Researcher: How can a small helical binder cover a patch of isoleucine, leucine and methionine while accommodating the charged side chains around it? The target is a Streptococcus ATPase, possibly just one domain: MQRLEKYYPVDLGLRHLLLPDHKEDIGHILENMVYLELRRRYSQVYVGNLDKYEVDFVVVTDLGHYAYYQVSETTLAPETLERELRPLEAIKDQFPKYLLTMDTIQPTANYNGIEKKNIIDWLLEK

The starting design is a 69-residue minibinder: NNNSLSESEEERIQRLRLKNLRKQLKELVKKYEDMIENDGDLSDEDIAELEEKIAHARFFISRIDEKLQ

Predicted complex (target, then binder):
């Protein structure tokens, strides 16, 4: 059974609903920017189902290989870090898993194979 | 030189994304400032939370400005 059945490749209507004027915040702004950049880098990008602790994005990197992305404004608070890592930790394959934040203190880290990166540095990568 | 346009275009797209992120963060700051100034029903805790979000967004804006220099 394919895991990607839980992720929807096109969701233009829901993306507009996720950004109502009354609920926009830094996290949603960051997620939208990451989505657009992932779409530039990869032909297949899937958006996670928020109701099931799914990661924010799944991309197909090459030949059926995947990478997983979770986006947060910050993970310096321990309970926030735990919450943001949980969806990535639930994925048991060996494909790359990334936590992207705006943190400038501890901008990089590795949590049992999950790689934390700063979003601006990630955006500017070659 | 026209032969290097693809690398230049990637750099342009990356800079455009940073500029757009900065614009959205500035709009969010203005929205929060308007709420603090105009919503008389906000508690002290609500105001403090909004001010923390403003400070965080302004810090991000300053980091983006540094990269765009």
């Amino acid at each position: 059974m394919q895991r990607l059945e839980k992720y929807y490749p096109v969701d233009l209507g829901l993306r507009h609903l996720l950004l109502p004027d009354h609920k926009e915040d830094i996290g949603h702004i960051l997620e939208n920017m990451v989505y657009l950049e992932l779409r530039r880098r990869y032909s297949q990008v899937y958006v996670g189902n928020l109701d099931k602790y799914e990661v924010d994005f799944v991309v197909v990197t090459d030949l059926g290989h995947y990478a997983y992305y979770q986006v947060s404004e910050t993970t310096l608070a321990p309970e926030t870090l735990e919450r943001e890592l949980r969806p990535l930790e639930a994925i048991k394959d060996q494909f790359p898993k990334y936590l992207l934040t705006m943190d400038t203190i501890q901008p990089t880290a590795n949590y049992n194979g999950i790689e934390k990166k700063n979003i601006i540095d990630w955006l500017l990568e070659k | 030189n026209n032969n290097s346009l693809s690398e230049s275009e990637e750099e342009r797209i990356q800079r455009l994304r940073l500029k757009n992120l900065r614009k959205q963060l500035k709009e969010l700051v203005k929205k929060y400032e308007d709420m603090i100034e105009n919503d008389g029903d906000l508690s002290d805790e609500d105001i403090a939370e909004l001010e923390e979000k403003i400070a965080h967004a302004r810090f991000f804006i300053s980091r983006i400005d540094e990269k765009l220099q």

Modeller: It must fit the nonpolar surface without stranding charges. All structures and binding changes here are computed, not measured.

Researcher: Binder Gln14 hydrogen-bonds to the target backbone at Leu123 and Glu125, Gln24 rests on target Ile29, Tyr32 grazes Glu24 and Asp25, and Lys67 pairs with Asp121. Could Gln14Thr, Gln24His, Tyr32Glu and Lys67Arg together boost binding?

Modeller: No, predicted binding falls sharply, and no reliable pose emerges. Threonine may be too short for those backbone bonds, but no substitution is isolated.

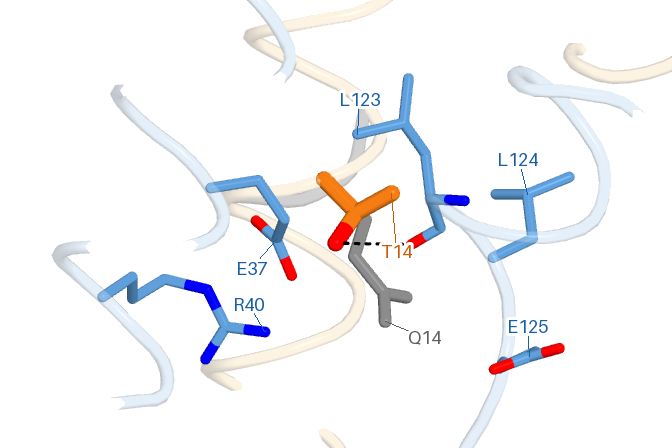
Gln14Thr near target Leu123, Leu124 and Glu125, with the old side chain gray, the new one orange and target residues blue. Dashes in these pictures mark polar contacts in a single prediction; a bond that most other predictions lack is treated as absent in the text.

Researcher: Binder Lys53 only brushes target Ile26. Lys53Arg would impair recognition. True?

Modeller: Not true; predicted recognition improves, making this the best design so far. Arginine lies against target Lys23 and forms a salt bridge with Glu73, perhaps through its longer reach.

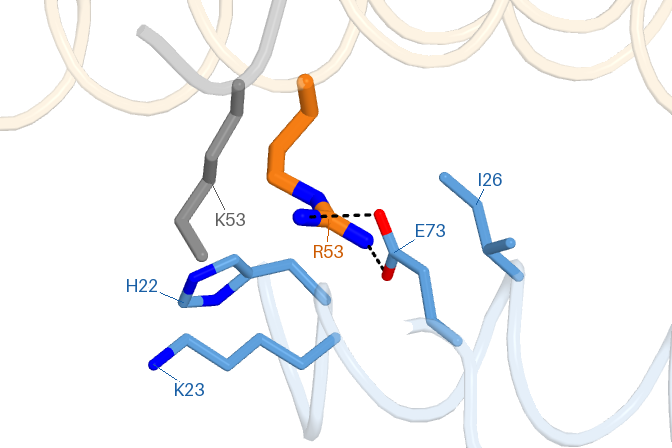
Lys53Arg with target Lys23, Ile26 and Glu73.

Researcher: Binder Glu7 pairs with target Lys126, and Phe60 sits against Ile26, Glu73 and Met102. How do Glu7Asp and Phe60Glu alter the interaction?

Modeller: The modelled interaction is greatly diminished. Asp7 hardly reaches Lys126, Glu60 keeps only Met102, and binder Arg53 loses its salt bridge. A carboxylate probably suits this partly greasy, acidic spot poorly, though either substitution could contribute.

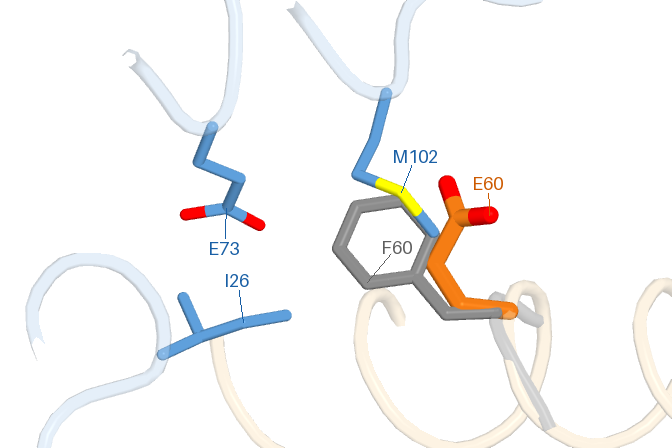
Phe60Glu with target Ile26, Glu73 and Met102.

Researcher: What does Phe60Val alone do to binding, replacing that same ring?

Modeller: It severely impairs predicted binding. Valine reaches only target Met102, and the Arg53 bridge goes, although binder His56 now leans on Glu73. Being nonpolar seems insufficient without the ring's span.

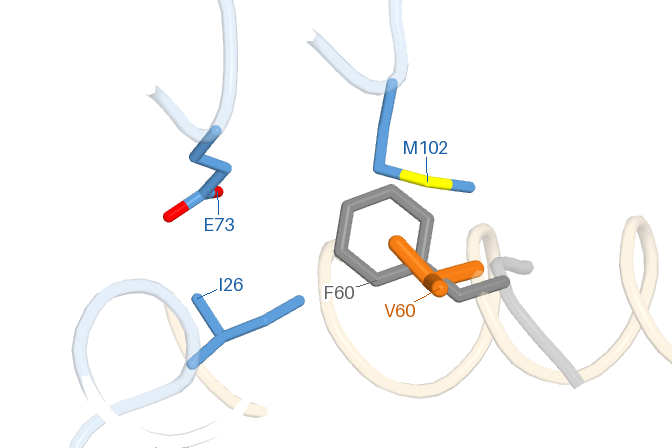
Phe60Val with target Ile26, Glu73 and Met102.

Researcher: Predict the outcome of Phe60Trp, a larger ring at that spot, on complex formation.

Modeller: It is predicted to be strongly disfavoured. Tryptophan keeps phenylalanine's neighbours and binder Leu21 gains target Met33, but Arg53 and His56 both lose their bonds to Glu73. The extra bulk may disturb that polar cluster.

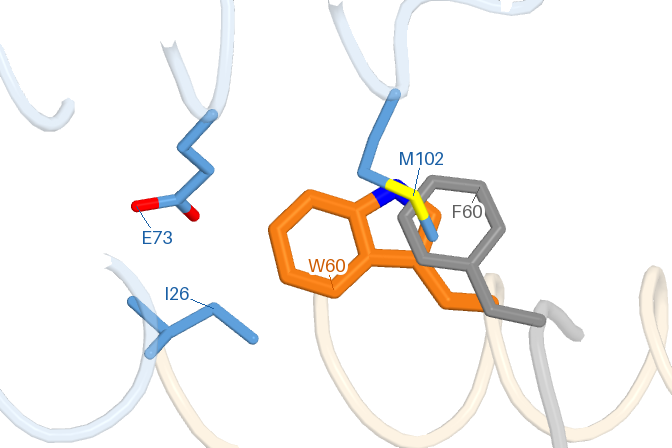
Phe60Trp with target Ile26, Glu73 and Met102.

Researcher: Binder Asp39, in a loop, grazes target Leu18. After Asp39Asn, does binding go down?

Modeller: No, it is expected to stay level. Asparagine makes no lasting contact, so this charge seems unimportant. The Lys53Arg design remains the reference.

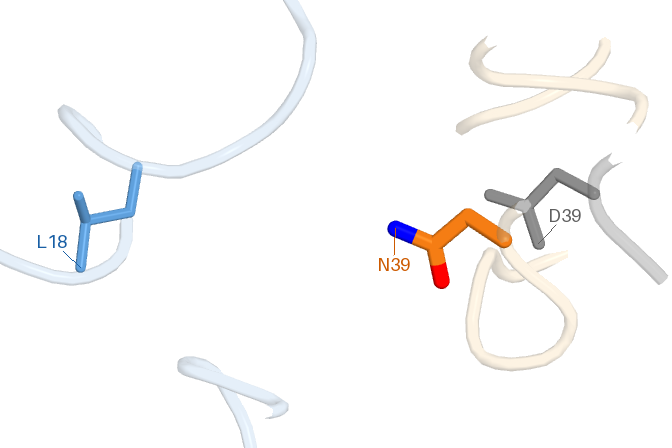
Asp39Asn near target Leu18.

Researcher: Binder Leu18 covers target Ile120, Leu123 and Leu124, while Leu28 covers Asp25, Ile26 and Ile29. Binder Leu5 and Asp39 are peripheral. Could Leu5Phe, Leu18Phe, Leu28Ile and Asp39Ser boost binding?

Modeller: No, they likely reduce it greatly. The binder docks differently, with Phe18 on target Ile26 and Ile28 on Ile120 and Leu124. The two positions have traded patches, suggesting that leucine's shape helps set the orientation.

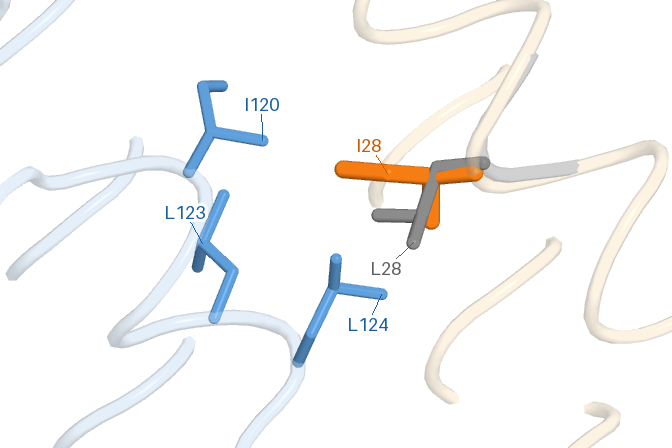
Leu28Ile with target Ile120, Leu123 and Leu124, the old binder laid onto the new pose.

Researcher: Binder Arg53 pairs with target Glu73, and Lys67 with Asp121 while lying across Ile120 and Leu124. Asp41 and Asp46 touch little or nothing. Asp41Ser, Asp46Glu, Arg53Lys and Lys67Ala would impair recognition. True?

Modeller: Not true; predicted recognition stays steady, and the mutant is not kept. Both salt bridges vanish and Ala67 barely reaches the target. Neither bridge appears essential, but the contacts don't explain why undoing Lys53Arg costs nothing here.

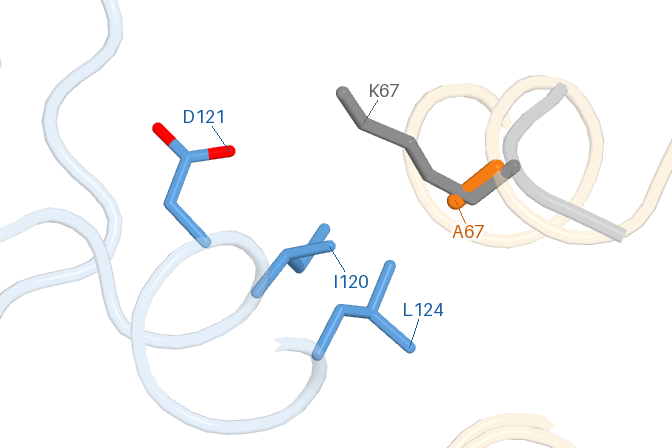
Lys67Ala with target Ile120, Asp121 and Leu124.

Researcher: Binder Arg17 touches target Leu36 and Leu123 and pairs with Glu37, close to the like-charged Arg40. Binder Arg63 rests on target Thr104. How do Arg17Asn and Arg63Gln alter the interaction?

Modeller: The computed interaction is enhanced, and this becomes the best design so far. Asn17 hydrogen-bonds to Glu37 and Gln63 stays on Thr104. Binder Leu25 and Ile64 gain target Ile29 and Ile120 respectively, while Leu21 leaves Leu30. Relieving repulsion from Arg40 may help, though the substitutions share the credit.

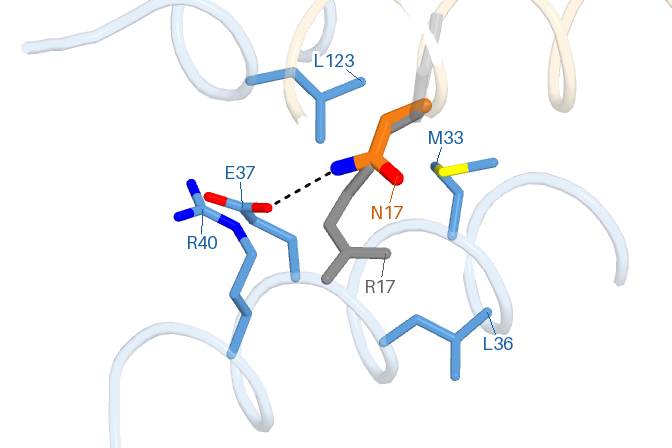
Arg17Asn with target Met33, Leu36, Glu37 and Arg40.

Researcher: Binder Asn20 skims target Met33, Gln24 rests on Ile29, Ile47 has no steady contact, and Arg53 now only brushes Asp25 and Ile26. What do Asn20Leu, Gln24Ala, Ile47Val and Arg53Ser do?

Modeller: They enhance predicted binding, and all are carried forward. Leu20 settles against Met33, Ala24 keeps Ile29, and Ser53 grazes Ile26. Leucine on methionine is a plausible hydrophobic gain, though it is not tested alone.

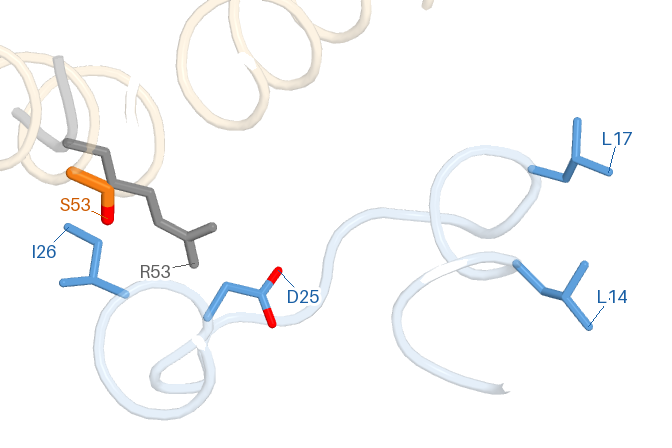
Arg53Ser with target Asp25 and Ile26.

Researcher: Binder Glu10 lightly touches target Glu125 and Lys126. Predict the outcome of Glu10Pro.

Modeller: Complex formation is predicted to be unaffected, so Glu10 stays. Proline makes no steady contact. It often disrupts helices, but may be tolerated this near the start of the first one.

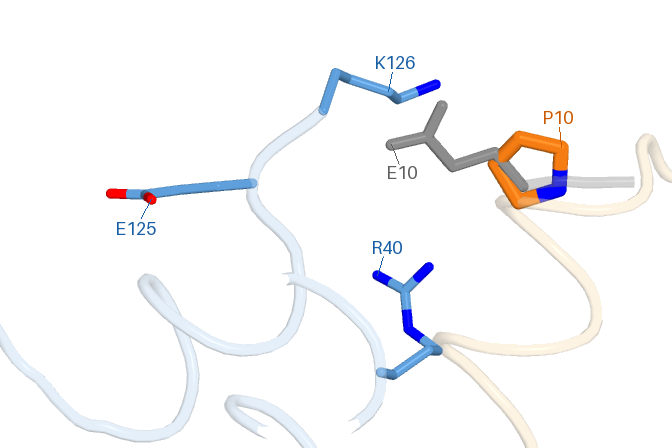
Glu10Pro with target Arg40, Glu125 and Lys126.

Researcher: Binder Ala24 sits on target Ile29. Does binding drop after Ala24Asn?

Modeller: No, it stays level in the prediction, and alanine is retained. Asparagine also meets Ile29, so the position seems to accept a small polar group.

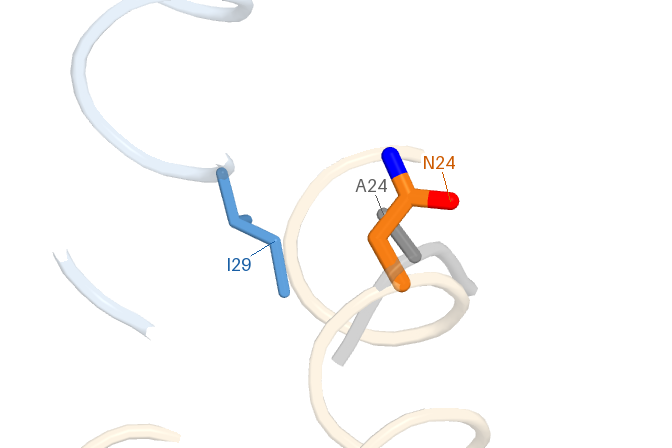
Ala24Asn with target Ile29.

Researcher: Binder Gln14 bonds to the target backbone, Leu20 covers Met33, Leu28 covers Ile26 and Ile29, and Gln63 meets Thr104. Could Gln14Phe, Leu20Tyr, Leu28Tyr and Gln63Tyr boost binding?

Modeller: No, they likely weaken it greatly, leaving no trustworthy pose. Phenylalanine cannot make glutamine's side-chain hydrogen bonds, and the rings may crowd the interface.

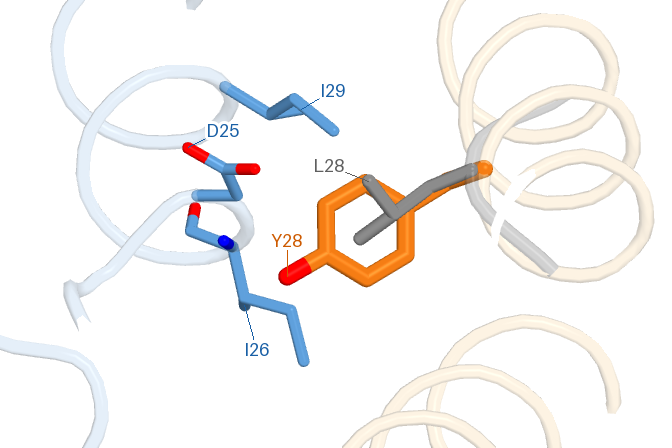
Leu28Tyr with target Asp25, Ile26 and Ile29, overlaid on the earlier design's pose.

Researcher: Binder Leu18 lies on target Leu123 and Leu124, and Leu28 on Ile26 and Ile29. Leu18Arg with Leu28Lys would impair recognition. True?

Modeller: True, predicted recognition suffers badly, and the binder finds no convincing position. Both substitutions put charge against nonpolar surface, where shedding water is probably costly.

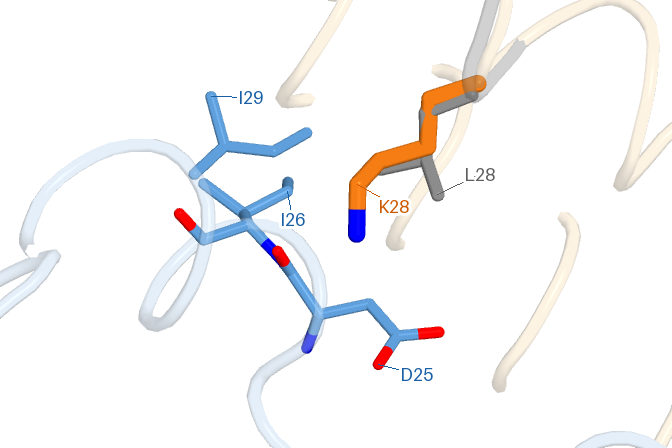
Leu28Lys with target Asp25, Ile26 and Ile29, overlaid on the earlier design's pose.

Researcher: Binder Gln63 rests on target Thr104. How does Gln63Lys alter the interaction?

Modeller: The modelled interaction is essentially unaltered, so glutamine stays. Lysine keeps Thr104, while binder Asn17 slips off Met33. Charge seems to matter little here, hinting that the earlier gain owed more to Arg17Asn.

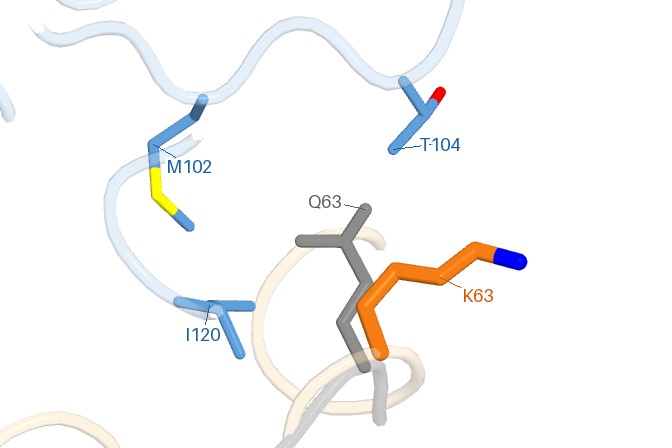
Gln63Lys with target Met102, Thr104 and Ile120.

Researcher: Binder Met35 and Glu49 have no lasting target contacts. What do Met35Tyr and Glu49Asn do to binding?

Modeller: They leave predicted binding unchanged and are not adopted. Neither engages the target, which probably explains it, although binder Asn17 again loses Met33.

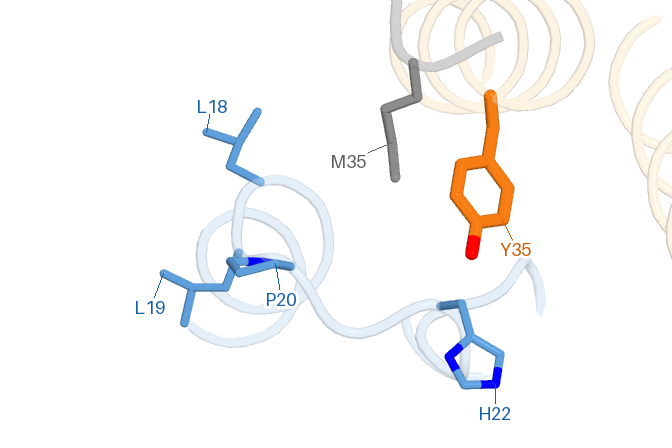
Met35Tyr with target Leu18, Leu19, Pro20 and His22.

Researcher: Binder Leu25 touches target Ile29, while Leu42 lies in a loop without steady contact. Predict the outcome of Leu25Glu with Leu42Met.

Modeller: Complex formation is predicted to be heavily disfavoured, with no dependable pose. A carboxylate against Ile29 is the likelier cause, though an effect of Met42 on the fold cannot be excluded.

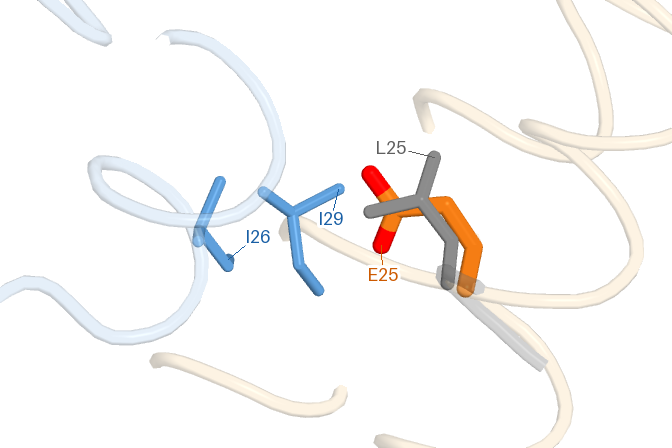
Leu25Glu with target Ile26 and Ile29, overlaid on the earlier design's pose.

Researcher: Binder Leu28 covers target Asp25, Ile26 and Ile29, Lys31 is free, Phe59 meets Thr104, and Lys67 pairs with Asp121. After Leu28Lys, Lys31Met, Phe59Ile and Lys67Val, does binding go down?

Modeller: Yes, predicted binding drops steeply and the pose shifts. Lys28 bonds to the target backbone at His22 and Glu24, Met31 meets His22, and Ile59 and Val67 keep Thr104 and Leu124 respectively. But binder Leu20 leaves Met33, Leu25 leaves Ile29, and His56 loses Glu73. The new contacts apparently cannot repay those losses.

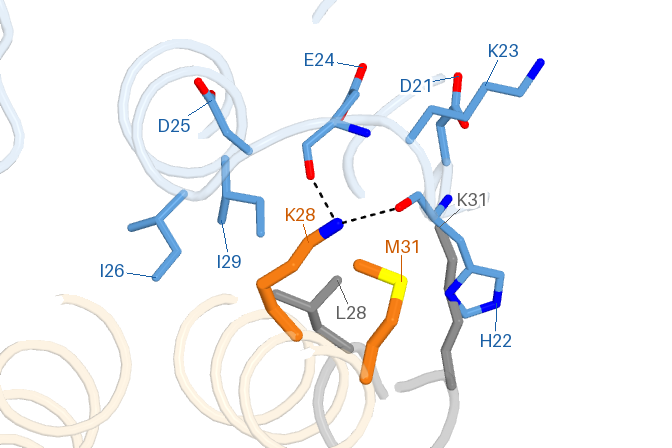
Leu28Lys and Lys31Met with target His22, Glu24, Ile26 and Ile29.

Researcher: Binder Asn17 touches target Met33 and bonds to Glu37, and Phe60 spans Ile26, Glu73 and Met102. Could Asn17Gln and Phe60His boost binding?

Modeller: No, they likely reduce it greatly, and no credible pose remains. The smaller, polar histidine is suspect given the other replacements of Phe60, but glutamine's extra length may also matter.

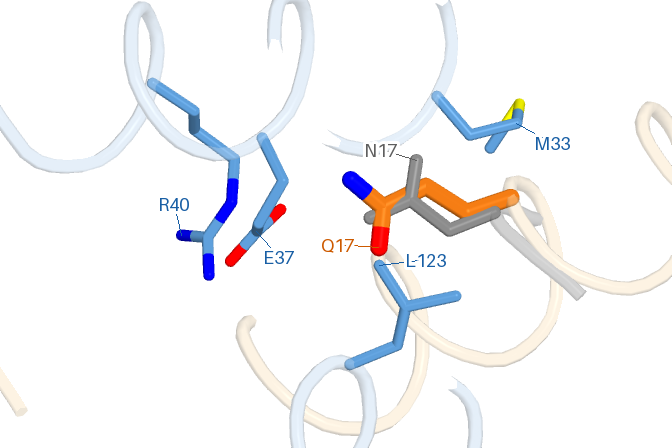
Asn17Gln with target Met33, Glu37 and Arg40, overlaid on the earlier design's pose.

Researcher: Which design is best overall?

Modeller: The one carrying Arg17Asn, Asn20Leu, Gln24Ala, Ile47Val, Lys53Ser and Arg63Gln. It is predicted to bind far better than the start, with a confidently modelled interface: NNNSLSESEEERIQRLNLKLLRKALKELVKKYEDMIENDGDLSDEDVAELEESIAHARFFISQIDEKLQ

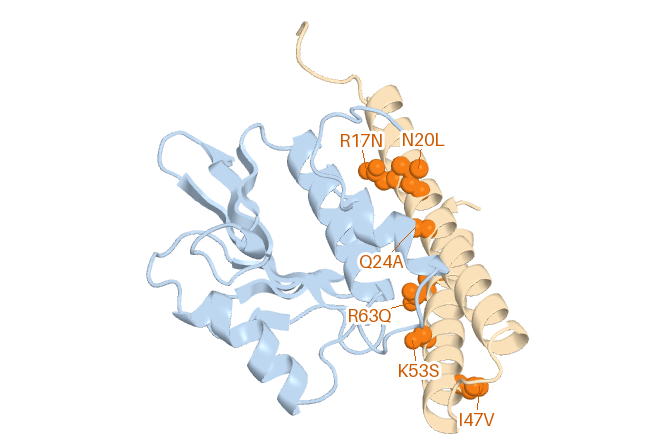
The final complex, with the target pale blue, the binder pale orange and side chains that differ from the start as orange spheres.

Researcher: What does this target want from a binder?

Modeller: The predictions favour leucines along the first helix: binder position 18 against target Leu123 and Leu124, 20 and 21 against Met33, and 25 and 28 against Ile29, with 28 also reaching Ile26. On the second helix, the clearest preference is phenylalanine at 60, spanning target Ile26, Glu73 and Met102.

Around this core they favour hydrogen bonding, from binder Gln14 to the target backbone, Asn17 to Glu37 and His56 to Glu73. Binder positions 24, 53 and 63 allow some variety, and the salt bridges from 53 and 67 look dispensable.

They argue against resizing Phe60 and, from combined mutants only, against charges at binder positions 18, 25 and 28, rings at 18 and 28, and a positive side chain at 17 beside target Arg40.